The starting design is an 83-residue minibinder that lays its first strand alongside a strand of its target, lachrymatory-factor synthase from Aristolochia fimbriata, and rests a helix against a neighbouring target helix.

Target sequence: MATEEKWQGKASAKVPGVSPEKVWAVLEDYGNVHKYLPSLDATALDFGEPGKLGCVRVCSGPPLPGAQDRAFTHEKLVVYDPANRTLSYEVTENNIGFKDFVATHKVVAEEDGSSSIEWSFVTPPMDSPFWSVEKIMGYIGYSVNHMAQTIAKESYEKITEINF

Starting design: MVEQLLELILEKNGRIVLRITFEKYRENPDEAYLRARVYREDEEGRLVEVYEVTRRGEEVERSFFKLFLRVLEYLEEEEEEEE

A model of the two together, with the target as the first chain:
Amino acid sequence: MATEEKWQGKASAKVPGVSPEKVWAVLEDYGNVHKYLPSLDATALDFGEPGKLGCVRVCSGPPLPGAQDRAFTHEKLVVYDPANRTLSYEVTENNIGFKDFVATHKVVAEEDGSSSIEWSFVTPPMDSPFWSVEKIMGYIGYSVNHMAQTIAKESYEKITEINF
Amino acid sequence: MVEQLLELILEKNGRIVLRITFEKYRENPDEAYLRARVYREDEEGRLVEVYEVTRRGEEVERSFFKLFLRVLEYLEEEEEEEE
Repeated sequence: MATEEKWQGKASAKVPGVSPEKVWAVLEDYGNVHKYLPSLDATALDFGEPGKLGCVRVCSGPPLPGAQDRAFTHEKLVVYDPANRTLSYEVTENNIGFKDFVATHKVVAEEDGSSSIEWSFVTPPMDSPFWSVEKIMGYIGYSVNHMAQTIAKESYEKITEINF
Repeated sequence: MVEQLLELILEKNGRIVLRITFEKYRENPDEAYLRARVYREDEEGRLVEVYEVTRRGEEVERSFFKLFLRVLEYLEEEEEEEE
């Protein structure tokens, strides 16, 4: 029963016209997340295997505003629950100012057969001149919406190619 | 009709302290709108709408981005007032 304060946030974005199984297939492909996020241009598996706890991916992209070095995060898989279309990772080594940051991605089935992606996080209070918790929420919200729209666009394009 | 596209929730110690929704709706077949609403706790701990902004949404992605930026600007202004 620590007196430690924690911030928790969640962003939920609709994935129009795409089934939960198809959305989950994208998310569990652990080494390819950069294809769906605006802040990343590369992902590399550093340790382990996708779907195995302890697997680490290194995500990187252009520098954040005001920074000179490329942004990167090491993301260690700490929850993998495909039956509930859920995975969580801990951001370990990084240069974007995160400490003890845990993110969870979950695919939720909607009543109409489409999906939503929930991207949640838990972090100790931020002591950063760069981030506020509202800015983290903004980053995550924009990112999950971009991911959802990118998945929807790719699914439409694949259907069109098959029926060509 | 109204369709929610994105919802953001911030919790502190198990309580929702901030909720933001982004919705698409039509007043008629040729008038689509995007609307963002920001909710915070009032003095009694109830979530109440404190900010709303709407844009005409023919180009969904660009209109969404601009709406999202307006919400972020609101939140930054609110934070500065508290200091």

Binder Leu5, Glu7, Ile9 and Glu11 form backbone hydrogen bonds with target Lys14, Ser12, Lys10 and Gln8, respectively. Between them, binder Leu6, Leu8 and Leu10 reach toward the target helix that runs through Val133, Met137, Gly141 and Asn145. The binder's helix meets that same helix with Phe64, Phe65 and Phe68.

All structures here, and all judgments of whether a change helps, harms or preserves binding, come from computation rather than measurement. Each step makes one or more replacements in the current lead, the best binder so far, and is compared with it.

## Step 1: Position 13

Q: What does Asn13Trp do in the loop after the binder's first strand?

A: It is predicted to weaken binding greatly, and the starting design remains the current lead. Binder Asn13 only grazes target Glu5 and Lys6, yet with tryptophan the binder cannot be placed reliably. Such light contacts do not explain the loss, though asparagine may allow a turn that suits tryptophan poorly.

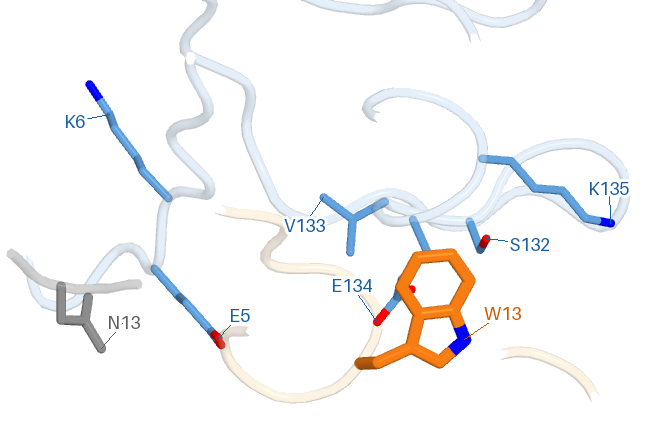
Asn13Trp laid onto the earlier pose near target Glu5, Lys6 and Val133, with the old side chain gray, the new one orange and target residues blue. Dashes in these pictures mark polar contacts in a single prediction; only those that persist from model to model count as bonds in the text.

## Step 2: Position 10

Q: How does Leu10Ile fare on the first strand?

A: It ranks better and becomes the current lead. Binder Leu10 touched target Trp7, Val133 and Met137. Isoleucine keeps the last two and exchanges Trp7 for target Glu134. Its branch next to the backbone generally suits strands, and here it may also fit the target helix more closely.

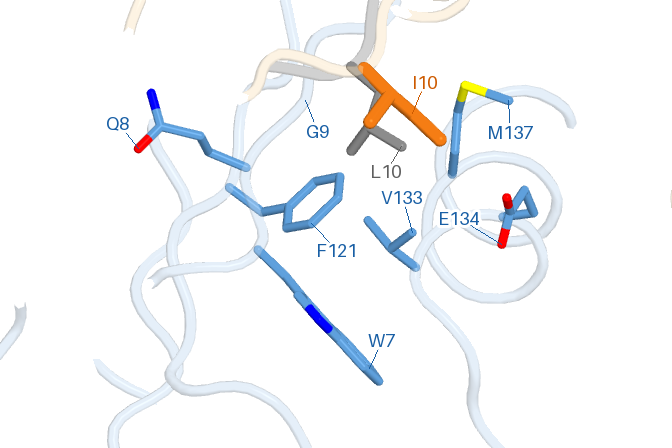
Leu10Ile among target Trp7, Val133, Glu134 and Met137.

## Step 3: Positions 4, 7, 9 and 76

Q: What follows from Gln4Ile + Glu7Ser + Ile9Leu + Glu76Leu?

A: The modelled interface deteriorates, and the set is dropped. Binder positions 7 and 9 keep their backbone bonds, while 4 and 76 remain peripheral. Binder Leu9 even adds contact with target Gly9 and Lys10, and binder Glu3 gains a salt bridge to target Lys14. The contacts do not account for the decline, and no single replacement can be blamed.

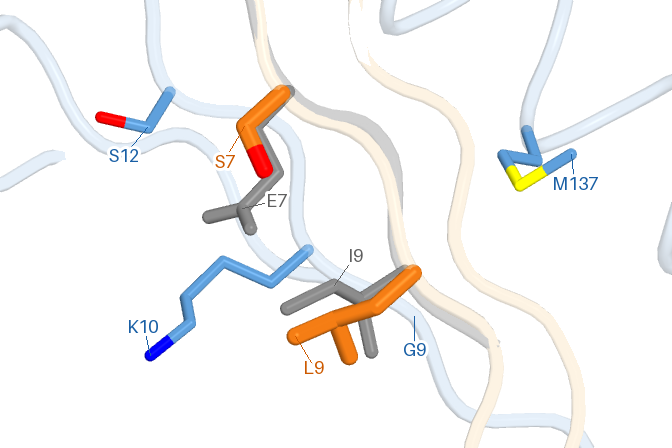
Ile9Leu and Glu7Ser beside target Gly9, Lys10 and Ser12.

## Step 4: Positions 8, 65, 75 and 79

Q: What is the effect of Leu8Arg + Phe65Val + Leu75Gln + Glu79Val?

A: The combination is expected to reduce affinity sharply and is discarded. Binder Leu8 sat among target Ala11, Met137 and Gly141, binder Phe65 met target Tyr142, and the other two lay near target Glu134. The variant has no dependable bound arrangement. A charge in a nonpolar site and a lost aromatic ring are plausible causes, but this step cannot separate them.

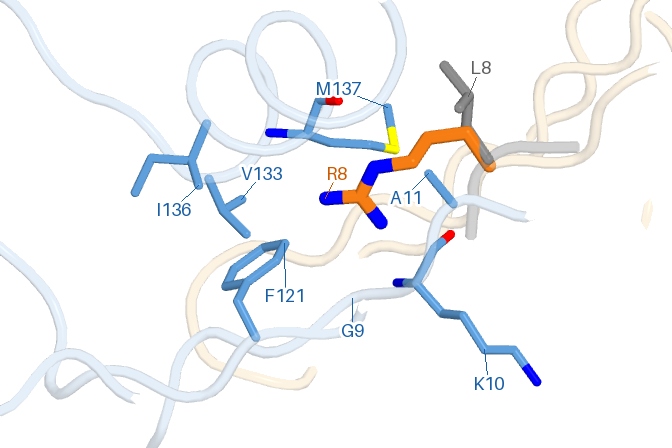
Leu8Arg laid onto the earlier pose near target Ala11, Val133 and Met137.

## Step 5: Position 10

Q: How does Ile10Tyr compare with the current lead?

A: It ranks worse, so isoleucine stays. Tyrosine retains target Val133 and Met137 and reaches target Trp7 and Gln8, but leaves target Glu134, which binder Leu75 now touches. Both leucine and tyrosine contact target Trp7 and both rank below isoleucine, suggesting that shape matters more here than reach.

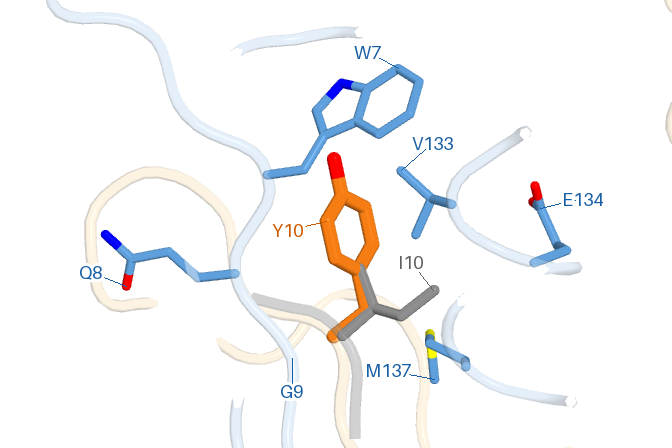
Ile10Tyr with target Trp7, Gln8, Val133 and Met137.

## Step 6: Position 11

Q: What happens with Glu11Asp, which keeps the charge on a shorter side chain?

A: Predicted binding weakens greatly, and glutamate is retained. Binder Glu11 made a backbone hydrogen bond to target Gln8, whereas aspartate holds no lasting contact. Aspartate is a poor strand former, so this end of the pairing may fray. A new contact between binder Leu6 and target Gly141 does not compensate.

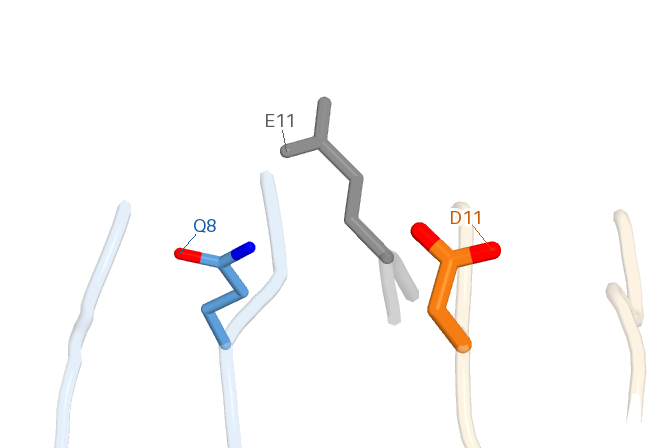
Glu11Asp beside target Gln8.

## Step 7: Position 8

Q: Where does Leu8Asp rank?

A: It ranks far worse and is set aside. Binder Leu8 lay against target Ala11, Met137 and Gly141, and with aspartate the binder's placement becomes uncertain. Burying a carboxylate there would probably strip away its water without supplying a polar partner.

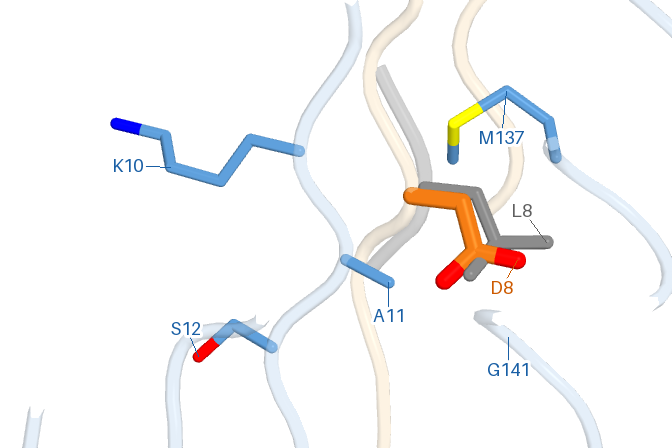
Leu8Asp with target Ala11, Met137 and Gly141.

## Step 8: Positions 5, 8, 11 and 40

Q: What comes of Leu5Val + Leu8Glu + Glu11Leu + Arg40Ile?

A: A large drop in affinity is expected, and the current lead stands. Binder positions 5 and 11 had backbone bonds to target Lys14 and Gln8, and binder Arg40 brushed target Glu134. No trustworthy complex emerges for the variant. A charge at the nonpolar site of binder position 8 is a likely contributor given step 7, though the other replacements may share the blame.

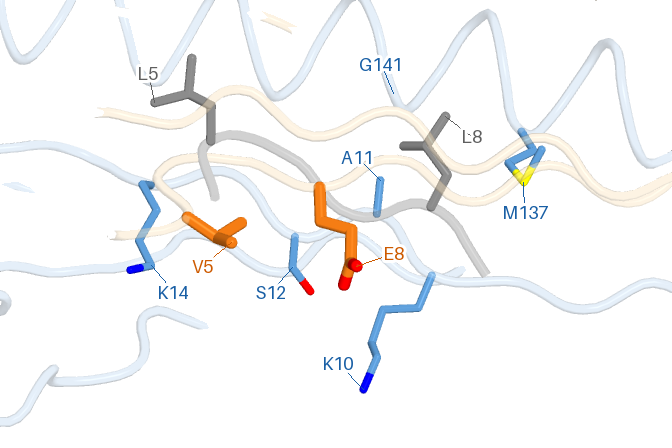
Leu8Glu and Leu5Val laid onto the earlier pose near target Ala11, Lys14 and Met137.

## Step 9: Position 75

Q: What does Leu75Glu do on the binder's helix?

A: The ranking is about level, and leucine stays. Binder Leu75 lightly met target Glu134, while glutamate has no persistent partner. Binder Glu61 gains a hydrogen bond to target Tyr142, as binder Phe64 loses target Asn145 and binder Phe68 loses target Gly141 and Tyr142. These shifts may offset one another.

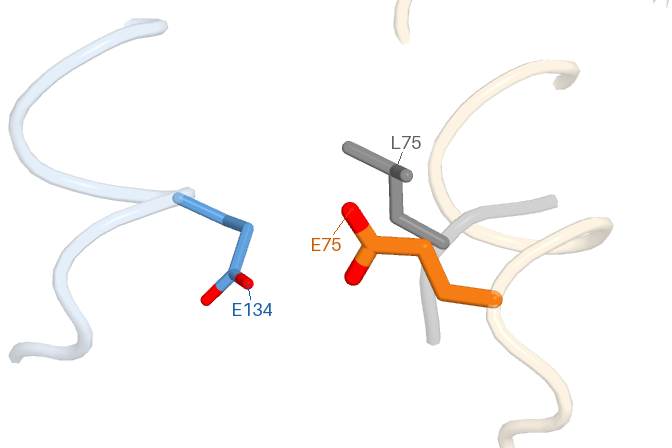
Leu75Glu near target Glu134, with the old binder laid onto the new pose.

## Step 10: Position 40

Q: How does the design respond to Arg40Ala on its third strand?

A: Predicted binding is essentially unchanged, and the replacement is not adopted. Binder Arg40 formed a salt bridge with target Glu134 at the start, but only skims it in the current lead. Alanine gives up that contact, which appears to contribute little in this design.

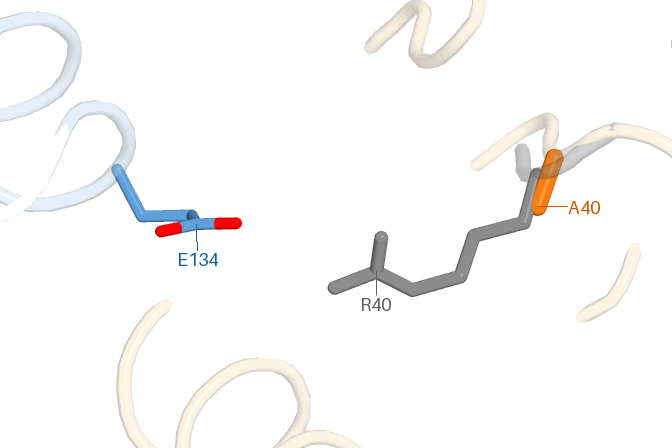
Arg40Ala near target Glu134.

## Step 11: Position 8

Q: What is the result of Leu8Met?

A: It is predicted to strengthen binding and is carried forward. Methionine keeps leucine's contacts with target Met137 and Gly141 but leaves target Ala11. Elsewhere, binder Leu18 gains target Glu134 and binder Phe64 gains target Tyr142, while binder Phe68 loses target Gly141. Unlike the charged residues tried here, methionine is nonpolar, and its flexibility may let neighbours settle against the target helix.

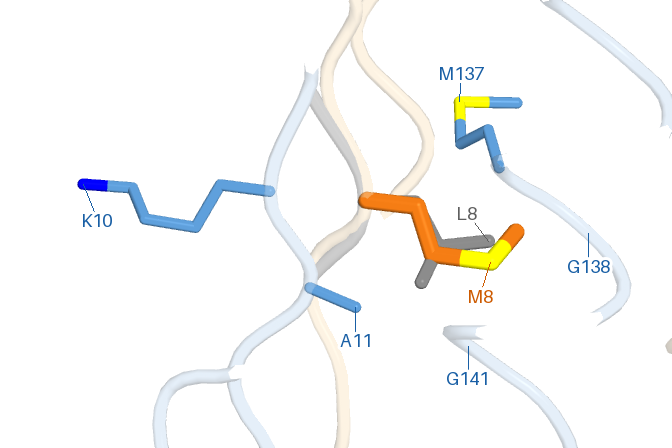
Leu8Met among target Ala11, Met137, Gly138 and Gly141.

## Step 12: Position 79

Q: What does the charge reversal Glu79Arg do?

A: Expected affinity stays about the same, so the current lead keeps glutamate. Binder Glu79 sat close to the like charge of target Glu134, and arginine turns that pairing into a salt bridge. Surrounding water may screen both the repulsion and the attraction, leaving little difference.

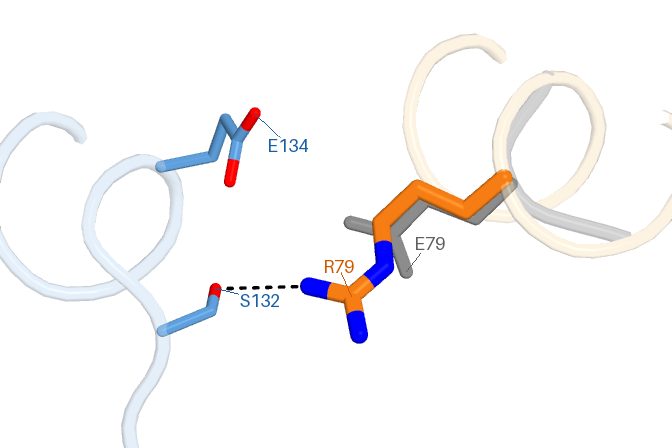
Glu79Arg near target Ser132 and Glu134.

## Step 13: Positions 4, 7, 9 and 75

Q: How does Gln4Asp + Glu7His + Ile9Thr + Leu75Tyr turn out?

A: The modelled interface deteriorates markedly, and none of these is kept. Binder position 4 stays peripheral and the backbone bonds at 7 and 9 survive, but Thr9 lacks isoleucine's packing against target Lys10. Binder Tyr75 hydrogen-bonds to target Glu134, and binder Glu61 to target His146. Meanwhile, binder Leu18 loses target Glu134 and Met137, and binder Arg40 loses the salt bridge to target Glu134 that it had regained. Lost packing may outweigh the new polar contacts, though no replacement is isolated.

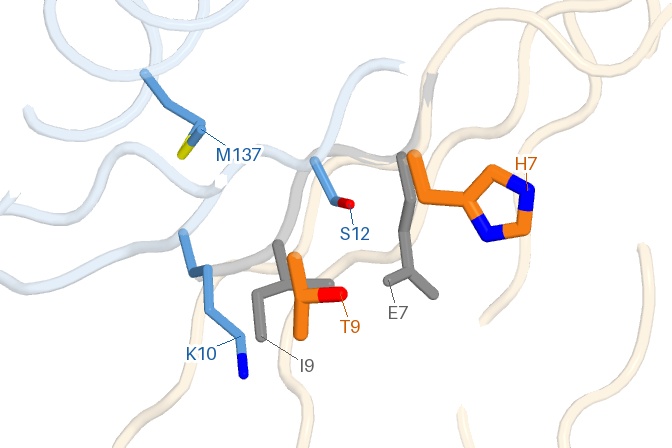
Ile9Thr and Glu7His beside target Lys10, Ser12 and Met137.

## Step 14: Position 64

Q: What happens when Phe64Tyr adds a hydroxyl to the ring?

A: The design ranks worse, and phenylalanine remains. Binder Phe64 touched target Tyr142 and Asn145, whereas tyrosine keeps only the latter. Binder Leu18 and Arg40 also lose their hold on target Glu134. Accommodating the hydroxyl may shift the binder along the target helix.

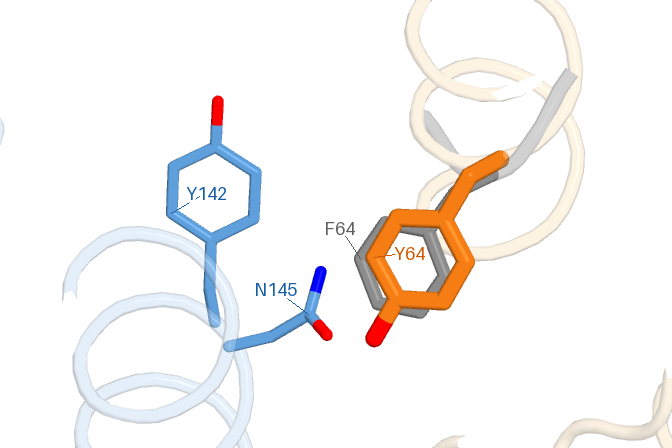
Phe64Tyr with target Tyr142 and Asn145.

## Step 15: Position 4

Q: How does Gln4Thr fare?

A: Modelled binding holds steady, and glutamine stays. Either side chain makes only glancing contact with target Lys14, which probably leaves this binder position with little influence.

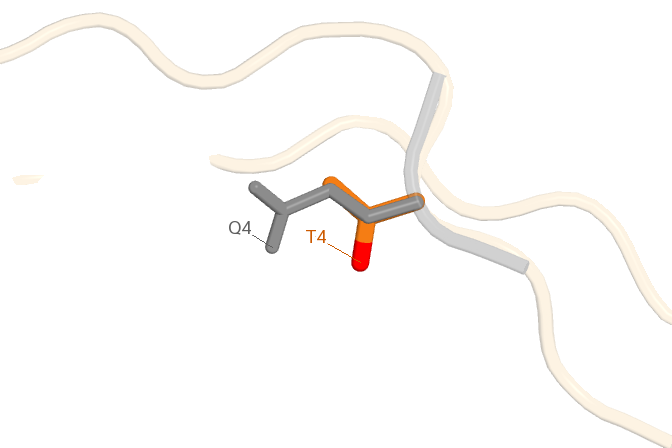
Gln4Thr, with no target residue close enough to be drawn.

## Step 16: Positions 7, 11, 63 and 72

Q: What follows from Glu7Gln + Glu11Tyr + Ser63Asp + Leu72Met?

A: The set is expected to enhance affinity and becomes the current lead. Binder Gln7 and Tyr11 preserve the backbone bonds to target Ser12 and Gln8, and the tyrosine also lies against target Gln8 and Gly9. Binder Met72 reaches target Gly138, where leucine had no regular contact. Binder position 63 stays off the interface, and binder Ile9 loses its packing against target Lys10. Glycines leave backbone exposed for larger side chains to cover, which may explain the gain, but credit belongs to the whole set.

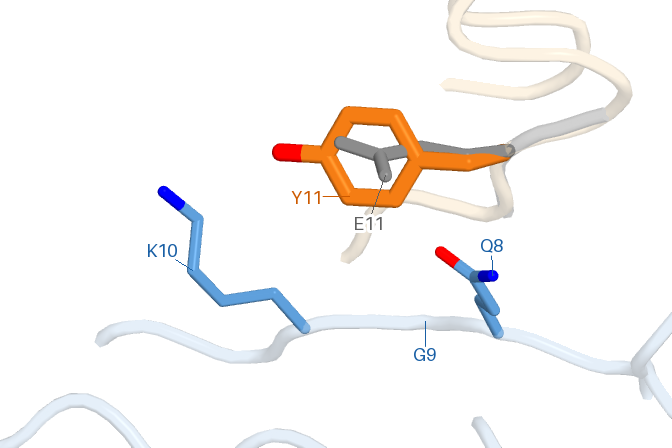
Glu11Tyr beside target Gln8, Gly9 and Lys10.

## Step 17: Position 12

Q: What is the effect of Lys12Arg?

A: It ranks about the same and is not taken up. Binder Lys12 rests against target Glu5, and arginine adds a salt bridge to that contact. As in step 12, a charge pair at the rim seems to add little.

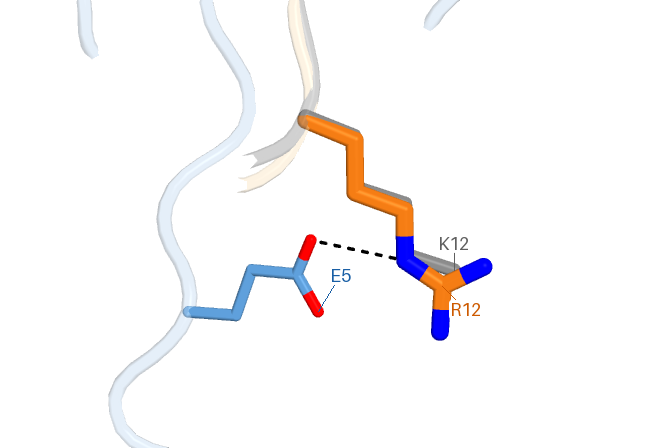
Lys12Arg beside target Glu5.

## The resulting design

The best design is the one from step 16, carrying Glu7Gln + Leu8Met + Leu10Ile + Glu11Tyr + Ser63Asp + Leu72Met. It ranks far better than the start, and its interface is predicted with confidence.

Final design: MVEQLLQMIIYKNGRIVLRITFEKYRENPDEAYLRARVYREDEEGRLVEVYEVTRRGEEVERDFFKLFLRVMEYLEEEEEEEE

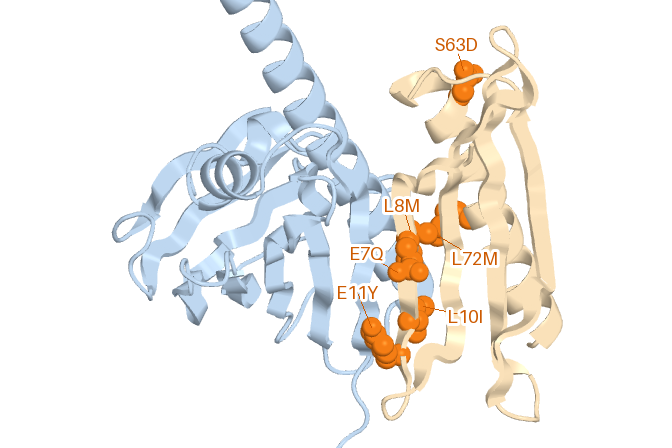
The whole final complex, with the target pale blue, the binder pale orange and side chains that differ from the start as orange spheres.

## What this target wants from a binder

The predictions favor a strand paired through binder positions 5, 7, 9 and 11 with target Lys14, Ser12, Lys10 and Gln8. Although these are backbone bonds, the side chains still matter: position 11 accepts glutamate, or tyrosine as part of a favorable set, but aspartate fares badly. The intervening positions favor nonpolar side chains, with Leu6 by target Ala13 and Asn145, flexible Met8 over target Met137 and Gly141, and compact, branched Ile10 against target Val133 and Met137.

In the favored model, binder Phe64, Phe65 and Phe68 gather around target Tyr142, binder Met72 covers target Gly138, and binder Leu18 meets target Glu134 and Met137. Single replacements at binder positions 4, 12, 40, 75 and 79 make little predicted difference, even when they add a salt bridge. Besides aspartate at 11, the predictions argue against a charge at binder position 8, tyrosine at 10 or 64, and tryptophan in the loop at 13.